Biochemist: The target is a winged helix-turn-helix domain-containing protein from Alicyclobacillus tolerans, possibly just one domain of it, and the binder is a nanobody. Numbering runs sequentially along each chain, with no antibody scheme.

The target sequence: MIESYTLSLGDDCILDVVGETLIKDGISIRLSRIQCRILHYMAEHLGQPVTNEELMQYVWGNESTVTKRELYVYINRIRKRLEQDYRHPQYLFSLRGLGYVLYPRAIKEAH

The starting nanobody: QVQLVESGGGLVQPGGSLRLSCAASGSTSDIVIMGWYRQAPGEQRESVASMPDPVNTDYADSVKGRFTISRDNAKNTVALQMNSLKPEDTAVYYCHALTDRNLILTDYWGQGTQVTVSS

In silico complex, binder last:
Amino acid sequence: MIESYTLSLGDDCILDVVGETLIKDGISIRLSRIQCRILHYMAEHLGQPVTNEELMQYVWGNESTVTKRELYVYINRIRKRLEQDYRHPQYLFSLRGLGYVLYPRAIKEAH
Amino acid sequence: QVQLVESGGGLVQPGGSLRLSCAASGSTSDIVIMGWYRQAPGEQRESVASMPDPVNTDYADSVKGRFTISRDNAKNTVALQMNSLKPEDTAVYYCHALTDRNLILTDYWGQGTQVTVSS
Repeated sequence: MIESYTLSLGDDCILDVVGETLIKDGISIRLSRIQCRILHYMAEHLGQPVTNEELMQYVWGNESTVTKRELYVYINRIRKRLEQDYRHPQYLFSLRGLGYVLYPRAIKEAH
Repeated sequence: QVQLVESGGGLVQPGGSLRLSCAASGSTSDIVIMGWYRQAPGEQRESVASMPDPVNTDYADSVKGRFTISRDNAKNTVALQMNSLKPEDTAVYYCHALTDRNLILTDYWGQGTQVTVSS
């Protein structure tokens, strides 16, 4: 029996937490454990701001060696998988002086 | 891969201002963070200001309110506006870029530009 835990990120985008996989438009994209933990926390707070401190604590615990710089490297790697253009994100935004927010993808209406 | 060229250093009196600029060339699409570090004689290199995110900036406590990191018109250029300079700001200032290519993080450094604050 294969156990799964999935979270919708909106229109044809699903996070498979157990499988550590982003399923985007029917295509499976593997995530690192750290990328998956970050995206998992943000998906649990979809549309709501999360602070740098909350993310770092959830992902790495109370360890003092991880910095906001290291978090940004992982956010950028997630954007490369999640966004159409990671340099101009449409879903995973940085919030000045606070942290990040992940918005759901809009449902496509006409094709 | 990435080359960094600083400009704008020099000698100023206390309370003066300088603007440092850094242009990146080469494999610049891999750059994820740009910033400024400094090193005074006999001390370790320390972070002064960084842009880990286009909307976020991070400053050393000793320069907050006096220094401003910014991006000029080109996305591969970073500047540091230094106001209200103090003798303790005297150091070699280095432009820094962090690249992420194939999950390998690499730091690149400019040759450094001297800033001297003295009466």

What does the site look like?

Structural biologist: The target presents a helical face with K68, R69, Y72, V73, N76, R77, R79, K80 and R81. Strands contribute S94, L95, G99 and Y100, and loops add Y86, R87, R96 and G97. The structures here are computed, not measured, so every effect on binding is a prediction.

Biochemist: Each mutation is in the nanobody and is made on the running best, initially the starting design. Gain, loss or no change from D100->I?

Structural biologist: A large predicted loss. D100, in CDR3, forms a salt bridge with the target's R77, and with isoleucine the nanobody has no reliable placement. A hydrocarbon cannot pair with arginine's charge, which is the likely cost.

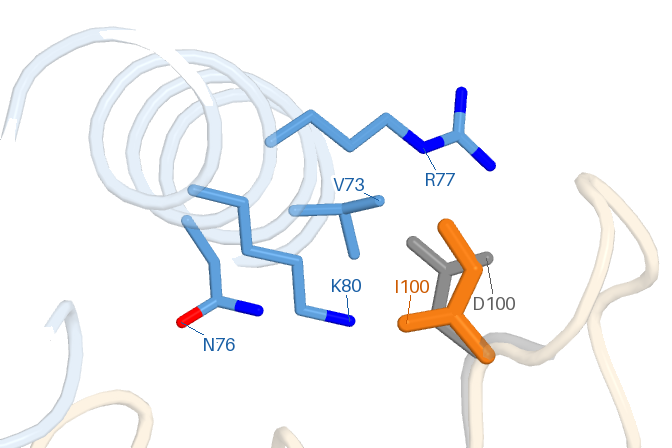
D100->I laid onto the earlier pose near the target's V73, N76, R77 and K80, with the old side chain gray, the new one orange and target residues blue. The close-ups each come from a single predicted structure, whose polar contacts are dashed; the text goes by what most predictions agree on, which may be fewer bonds.

Biochemist: Tell me whether the D107->Y mutant gains or loses affinity.

Structural biologist: It is predicted to lose a great deal. D107, also in CDR3, pairs with the target's R69. Tyrosine replaces that compact acid with a large neutral ring, and the modelled complex becomes uncertain, probably for want of a well-placed charge.

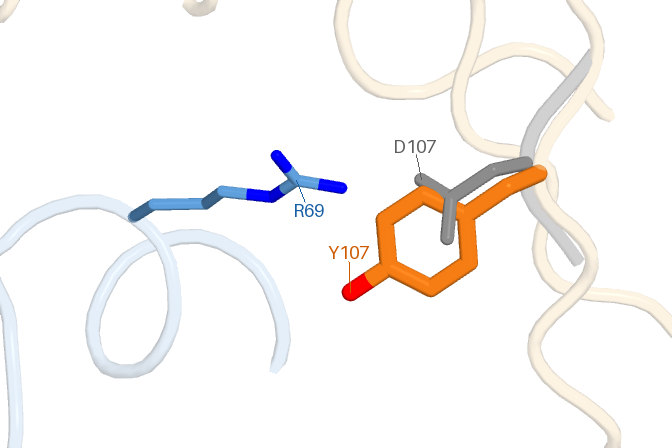
D107->Y laid onto the earlier pose beside the target's R69.

Biochemist: Is binding lost with L98->R?

Structural biologist: Yes, predicted binding declines sharply. L98 in CDR3 rests against the target's R69, whose aliphatic stem can suit a leucine. The mutant finds no convincing pose. I suspect the longer side chain fits badly and brings like charges together.

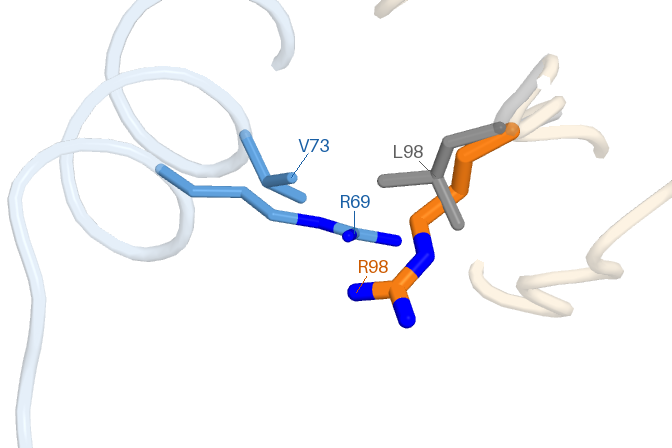
L98->R laid onto the earlier pose near the target's R69 and V73.

Biochemist: Weaker or stronger: the binder with L105->F?

Structural biologist: Much weaker, in the prediction. L105 gives CDR3 a hydrophobic contact with the target's V73. Phenylalanine is hydrophobic too, yet no dependable complex emerges, so its broad, rigid ring may be the wrong shape.

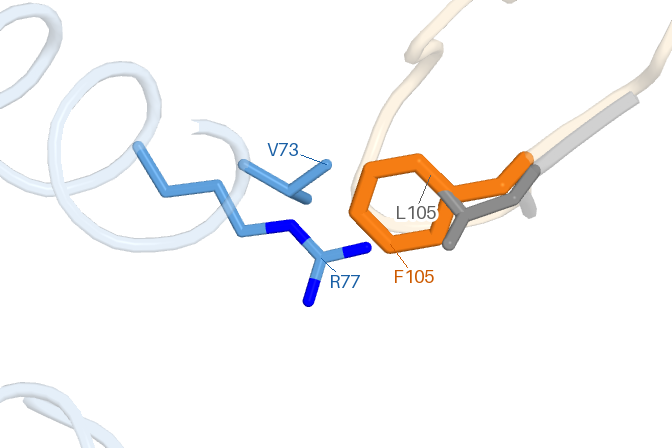
L105->F laid onto the earlier pose near the target's V73 and R77.

Biochemist: With N56->F, would you call the result a stronger or weaker binder?

Structural biologist: I'd expect a far weaker one. N56 in CDR2 only grazes the target's S94, L95, R96 and G97, and phenylalanine leaves the pose unresolved. A light contact need not mean spare room; this spot may call for something small and polar.

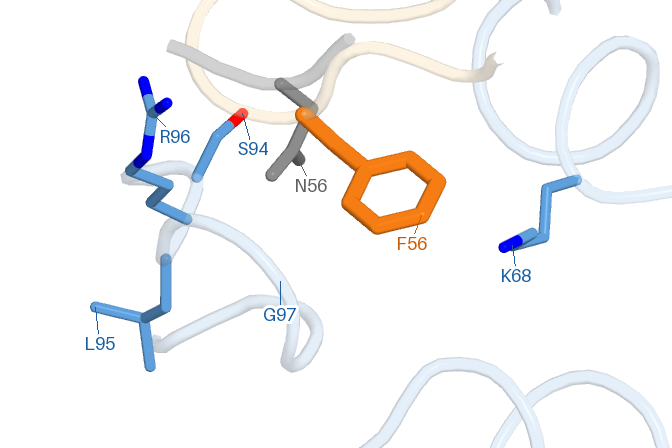
N56->F laid onto the earlier pose near the target's K68, S94, L95, R96 and G97.

Biochemist: Should D53->V be considered a downgrade from the running best?

Structural biologist: Yes, a severe predicted downgrade. D53 in CDR2 forms a salt bridge with the target's R79 and a hydrogen bond with its S94. Valine's side chain can make neither, which plausibly explains why the mutant has no trustworthy pose.

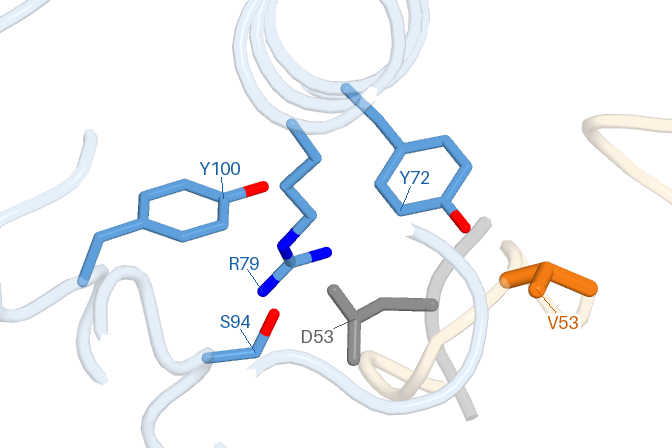
D53->V laid onto the earlier pose among the target's Y72, R79, S94 and Y100.

Biochemist: Gain, loss or no change from N56->I?

Structural biologist: A heavy computed loss. Asparagine's glancing contact with the target's S94 to G97 stretch gives way to an uncertain complex. Isoleucine is smaller than phenylalanine, but it is branched and likewise lacks the amide, so shape or polarity could be responsible.

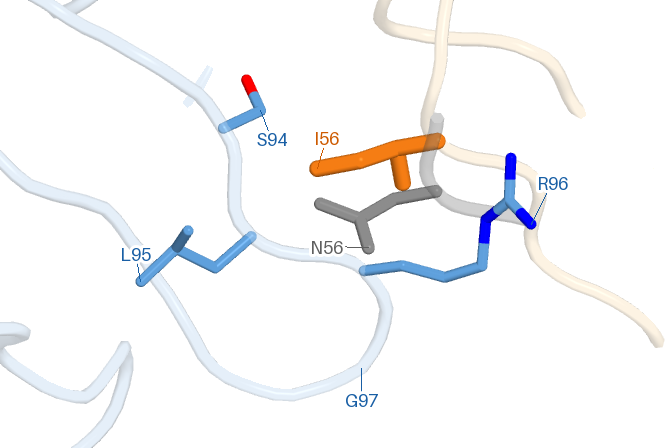
N56->I beside the target's S94, L95, R96 and G97.

Biochemist: Does the L105->H mutant gain or lose affinity?

Structural biologist: Its predicted affinity falls steeply. Leucine lies against the target's V73, whereas histidine yields no credible arrangement. A polar ring is a poor partner for valine, and since phenylalanine also fares badly, the ring shape itself may be the trouble.

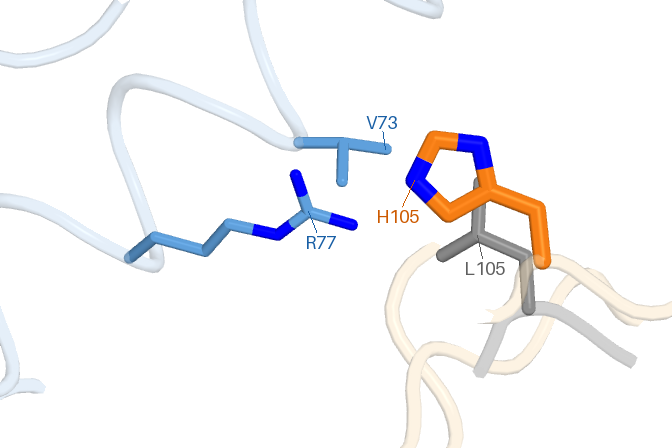
L105->H near the target's V73 and R77.

Biochemist: Is binding lost with L98->I?

Structural biologist: Yes, modelled binding declines, though less than with arginine. Leucine's contact with the target's R69 is replaced by a pose too doubtful to interpret. Isoleucine has the same composition but branches closer to the backbone, so the position seems sensitive to shape.

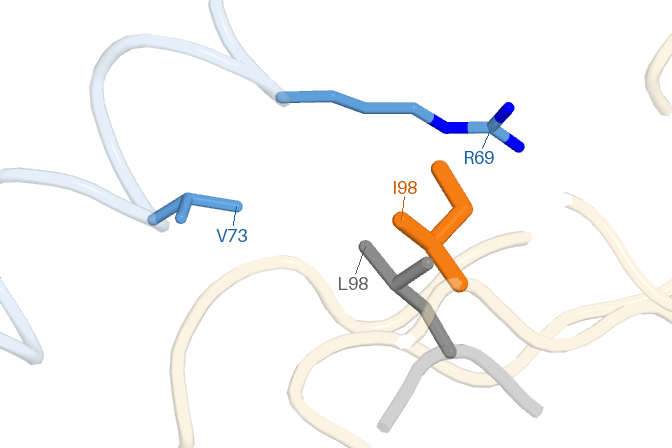
L98->I near the target's R69 and V73.

Biochemist: Weaker or stronger: the binder with L103->H?

Structural biologist: Stronger, by prediction, so this becomes the running best. L103 in CDR3 leans on the target's R77, while histidine only brushes R77 and R81. The contacts don't explain the gain. Perhaps a polar residue is more comfortable beside these charged side chains.

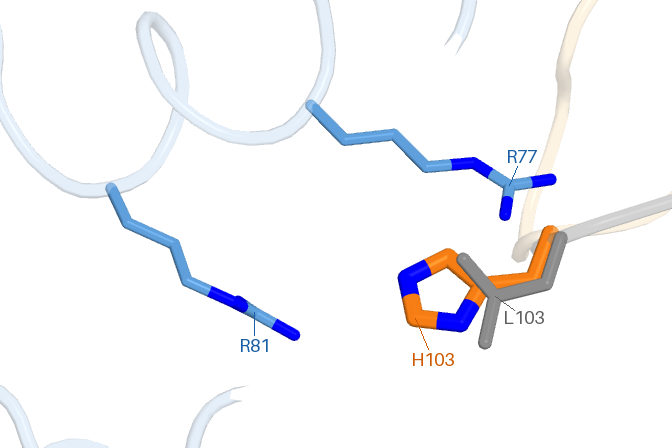
L103->H near the target's R77 and R81.

Biochemist: If D58->S is made on that design, is the result a stronger or weaker binder?

Structural biologist: Far weaker, as modelled. In the running best, D58 in CDR2 has a salt bridge to the target's K68. Serine is polar but shorter and uncharged, and the nanobody no longer settles clearly into place. Polarity alone appears insufficient opposite this lysine.

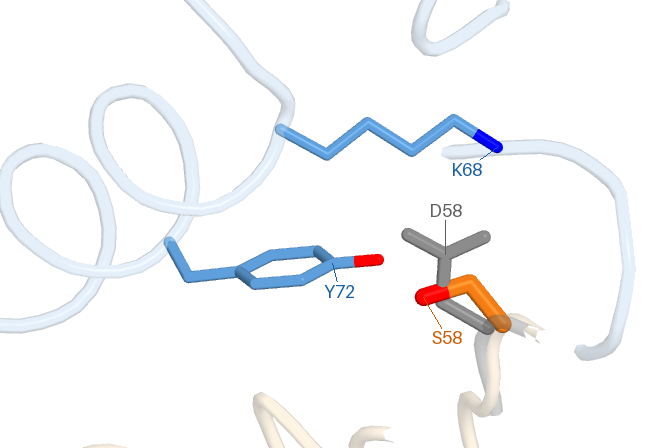
D58->S laid onto the earlier pose near the target's K68 and Y72.

Biochemist: Would N56->H count as a downgrade from the running best?

Structural biologist: Yes, a major one in the prediction. In this background N56 hydrogen-bonds to the target's Y100, and with histidine the docking is unreliable. Histidine can form hydrogen bonds, so taken with phenylalanine and isoleucine, it suggests that asparagine's size and geometry matter.

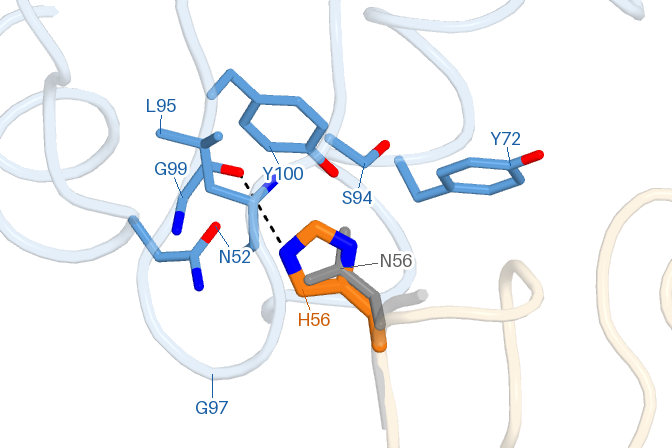
N56->H near the target's N52, Y72, S94, L95, G97, G99 and Y100.

Biochemist: Gain, loss or no change from S29->L?

Structural biologist: A predicted gain, and it joins L103->H in the running best. S29 in CDR1 hydrogen-bonds to the target's Y86 through the backbone. Leucine keeps that bond and also lies against the target's R87. The nanobody's own N73 and N76 gain hydrogen bonds to R87 as well, N73 through the backbone. Because the original bond needs no serine hydroxyl, the side chain seems free to add nonpolar contact.

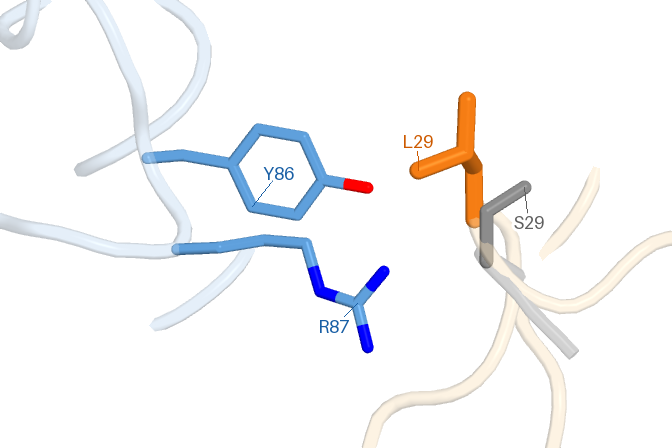
S29->L beside the target's Y86 and R87.

Biochemist: Tell me whether the D53->L mutant gains or loses affinity.

Structural biologist: It loses heavily in the model. Leucine is closer than valine to aspartate's shape, but cannot reproduce the salt bridge to the target's R79 or the hydrogen bond to its S94. No firm pose results, so a similar outline apparently isn't enough.

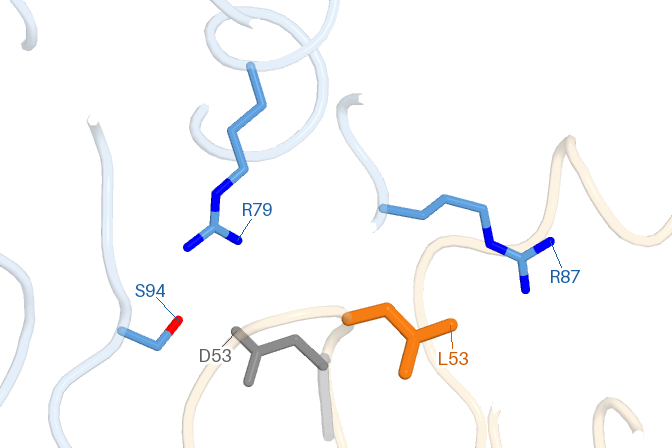
D53->L laid onto the earlier pose near the target's R79, R87 and S94.

Biochemist: Is binding lost with L105->F, now that H103 and L29 are present?

Structural biologist: Yes, predicted binding again drops sharply. Leucine still meets the target's V73, and phenylalanine still leaves the complex ill defined. The mutations carried forward don't seem to make the ring any easier to accommodate.

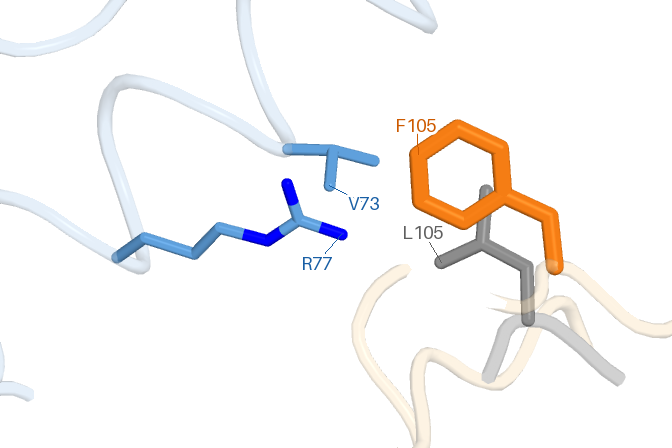
L105->F near the target's V73 and R77.

Biochemist: Weaker or stronger: the binder with T28->D?

Structural biologist: Stronger in the calculation, and the mutation stays in the running best. T28 in CDR1 skims the target's R87, whereas aspartate has no persistent target contact. Nearby, the nanobody's D30 gains a salt bridge to the target's K80 and a hydrogen bond to its Y86, while L29 loses its backbone bond to Y86. The benefit looks indirect, perhaps from a shift in CDR1 or from extra negative charge near a basic surface.

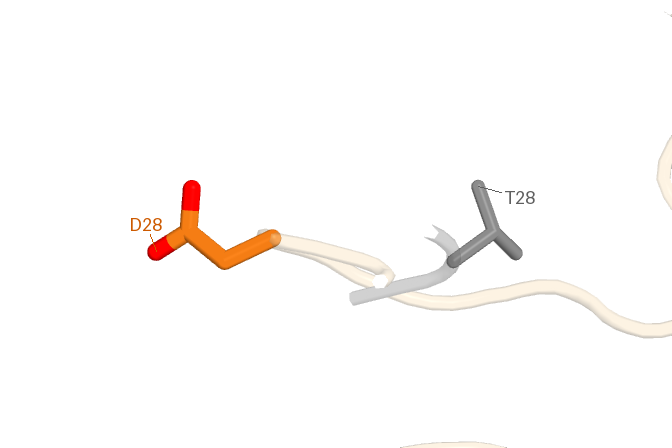
T28->D with the old binder laid onto the new pose, and no target residue close enough to be drawn.

Biochemist: With D107->E, would you call the result stronger or weaker?

Structural biologist: Considerably weaker, according to the prediction. Aspartate bridges to the target's R69, but glutamate gives no clear binding mode despite having the same charge. Together with the tyrosine mutant, this suggests the position needs a carboxylate at aspartate's reach.

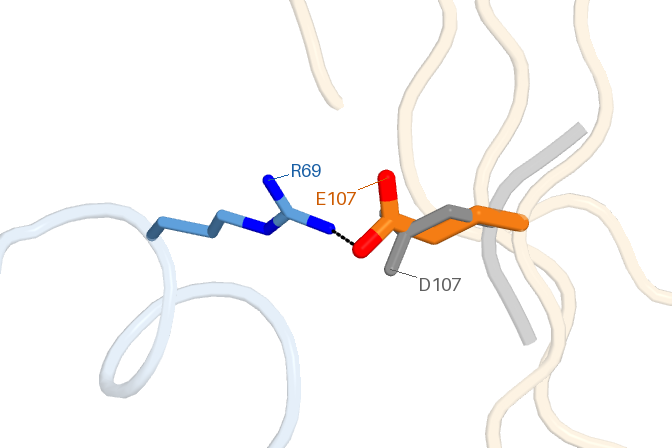
D107->E beside the target's R69.

Biochemist: Should L98->F be considered a downgrade from the running best?

Structural biologist: Yes, a predicted downgrade. Phenylalanine keeps the contact with the target's R69 and reaches its V73, but the surrounding contacts shift. The nanobody's V32 trades the target's N76 for Y72, and H103 gains a hydrogen bond to the target's R77. Meanwhile the nanobody's I33 loses the target's R69, and its D30 loses the bond to Y86. The ring may disturb CDR1's fit, costing more than it adds. As with arginine and isoleucine, leucine's shape seems hard to replace.

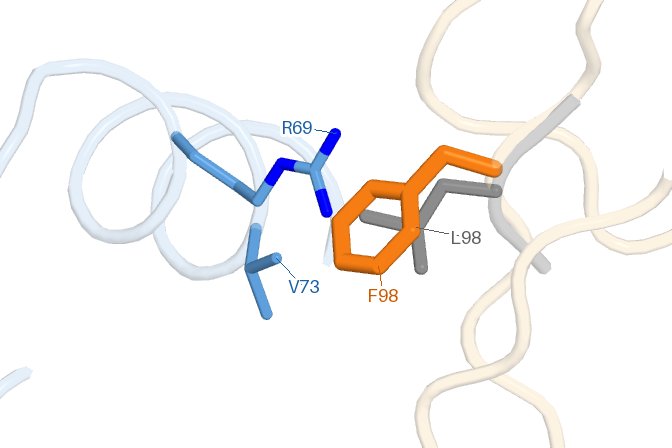
L98->F near the target's R69 and V73.

Biochemist: Gain, loss or no change from D53->E?

Structural biologist: A large predicted loss. Glutamate keeps the links to the target's R79 and S94 and also touches its Y72. The nanobody's V32 gains contact with Y72 too, and P52 adds a backbone hydrogen bond to it. However, the nanobody's D58 loses its salt bridge to the target's K68 and its hydrogen bond to Y72, and V55 comes away from the target's R96. I infer that the extra methylene displaces CDR2. With the valine and leucine results, that argues for both charge and short length here.

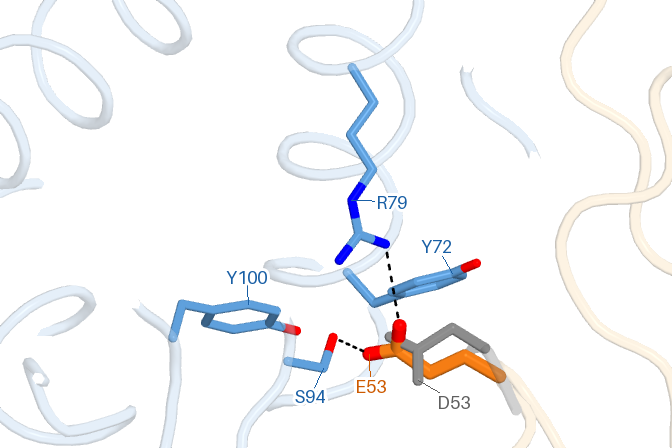
D53->E among the target's Y72, R79, S94 and Y100.

Biochemist: Which design is best overall?

Structural biologist: The one carrying T28->D/S29->L/L103->H. It is predicted to bind far better than the starting nanobody, with a well-defined modelled interface.

Its sequence: QVQLVESGGGLVQPGGSLRLSCAASGSDLDIVIMGWYRQAPGEQRESVASMPDPVNTDYADSVKGRFTISRDNAKNTVALQMNSLKPEDTAVYYCHALTDRNHILTDYWGQGTQVTVSS

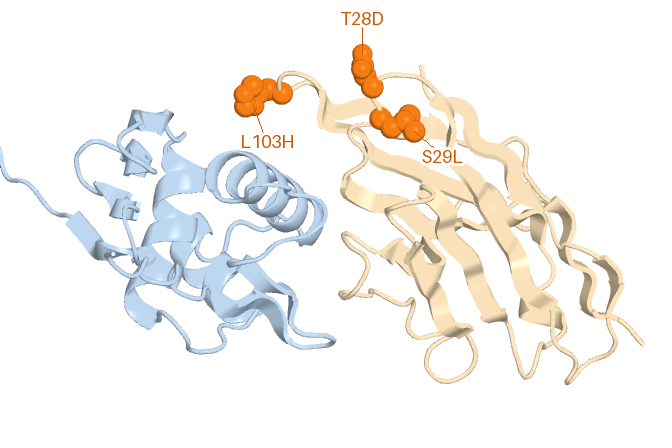
The whole final complex, with the target pale blue, the binder pale orange and the side chains of T28->D/S29->L/L103->H as orange spheres.

Biochemist: What does this target want from a binder?

Structural biologist: Above all, the predictions favor short acids placed against its basic residues. The nanobody's D53 meets the target's R79, D58 meets K68, D100 meets R77, D107 meets R69, and D30 meets K80. They also favor asparagine at nanobody position 56, which hydrogen-bonds to the target's S94 and Y100 in the final design.

For nonpolar contact, they favor leucine at nanobody positions 98 and 105, against the target's R69 and V73 respectively. The nanobody's V32, I33, P52 and V55 supply further packing, though none is mutated here. The predicted gains come at positions with little or no side-chain bonding to give up: aspartate at 28, leucine at 29, and histidine at 103, which ends up resting on the target's R77.

They disfavor neutral replacements for the aspartates at 53, 58, 100 and 107, and even glutamate at 53 or 107. They also disfavor bulkier residues at 56, rings at 98 or 105, and arginine or isoleucine at 98. In these models a new contact can come at the expense of better ones nearby, so a side chain's length and shape deserve as much attention as its charge.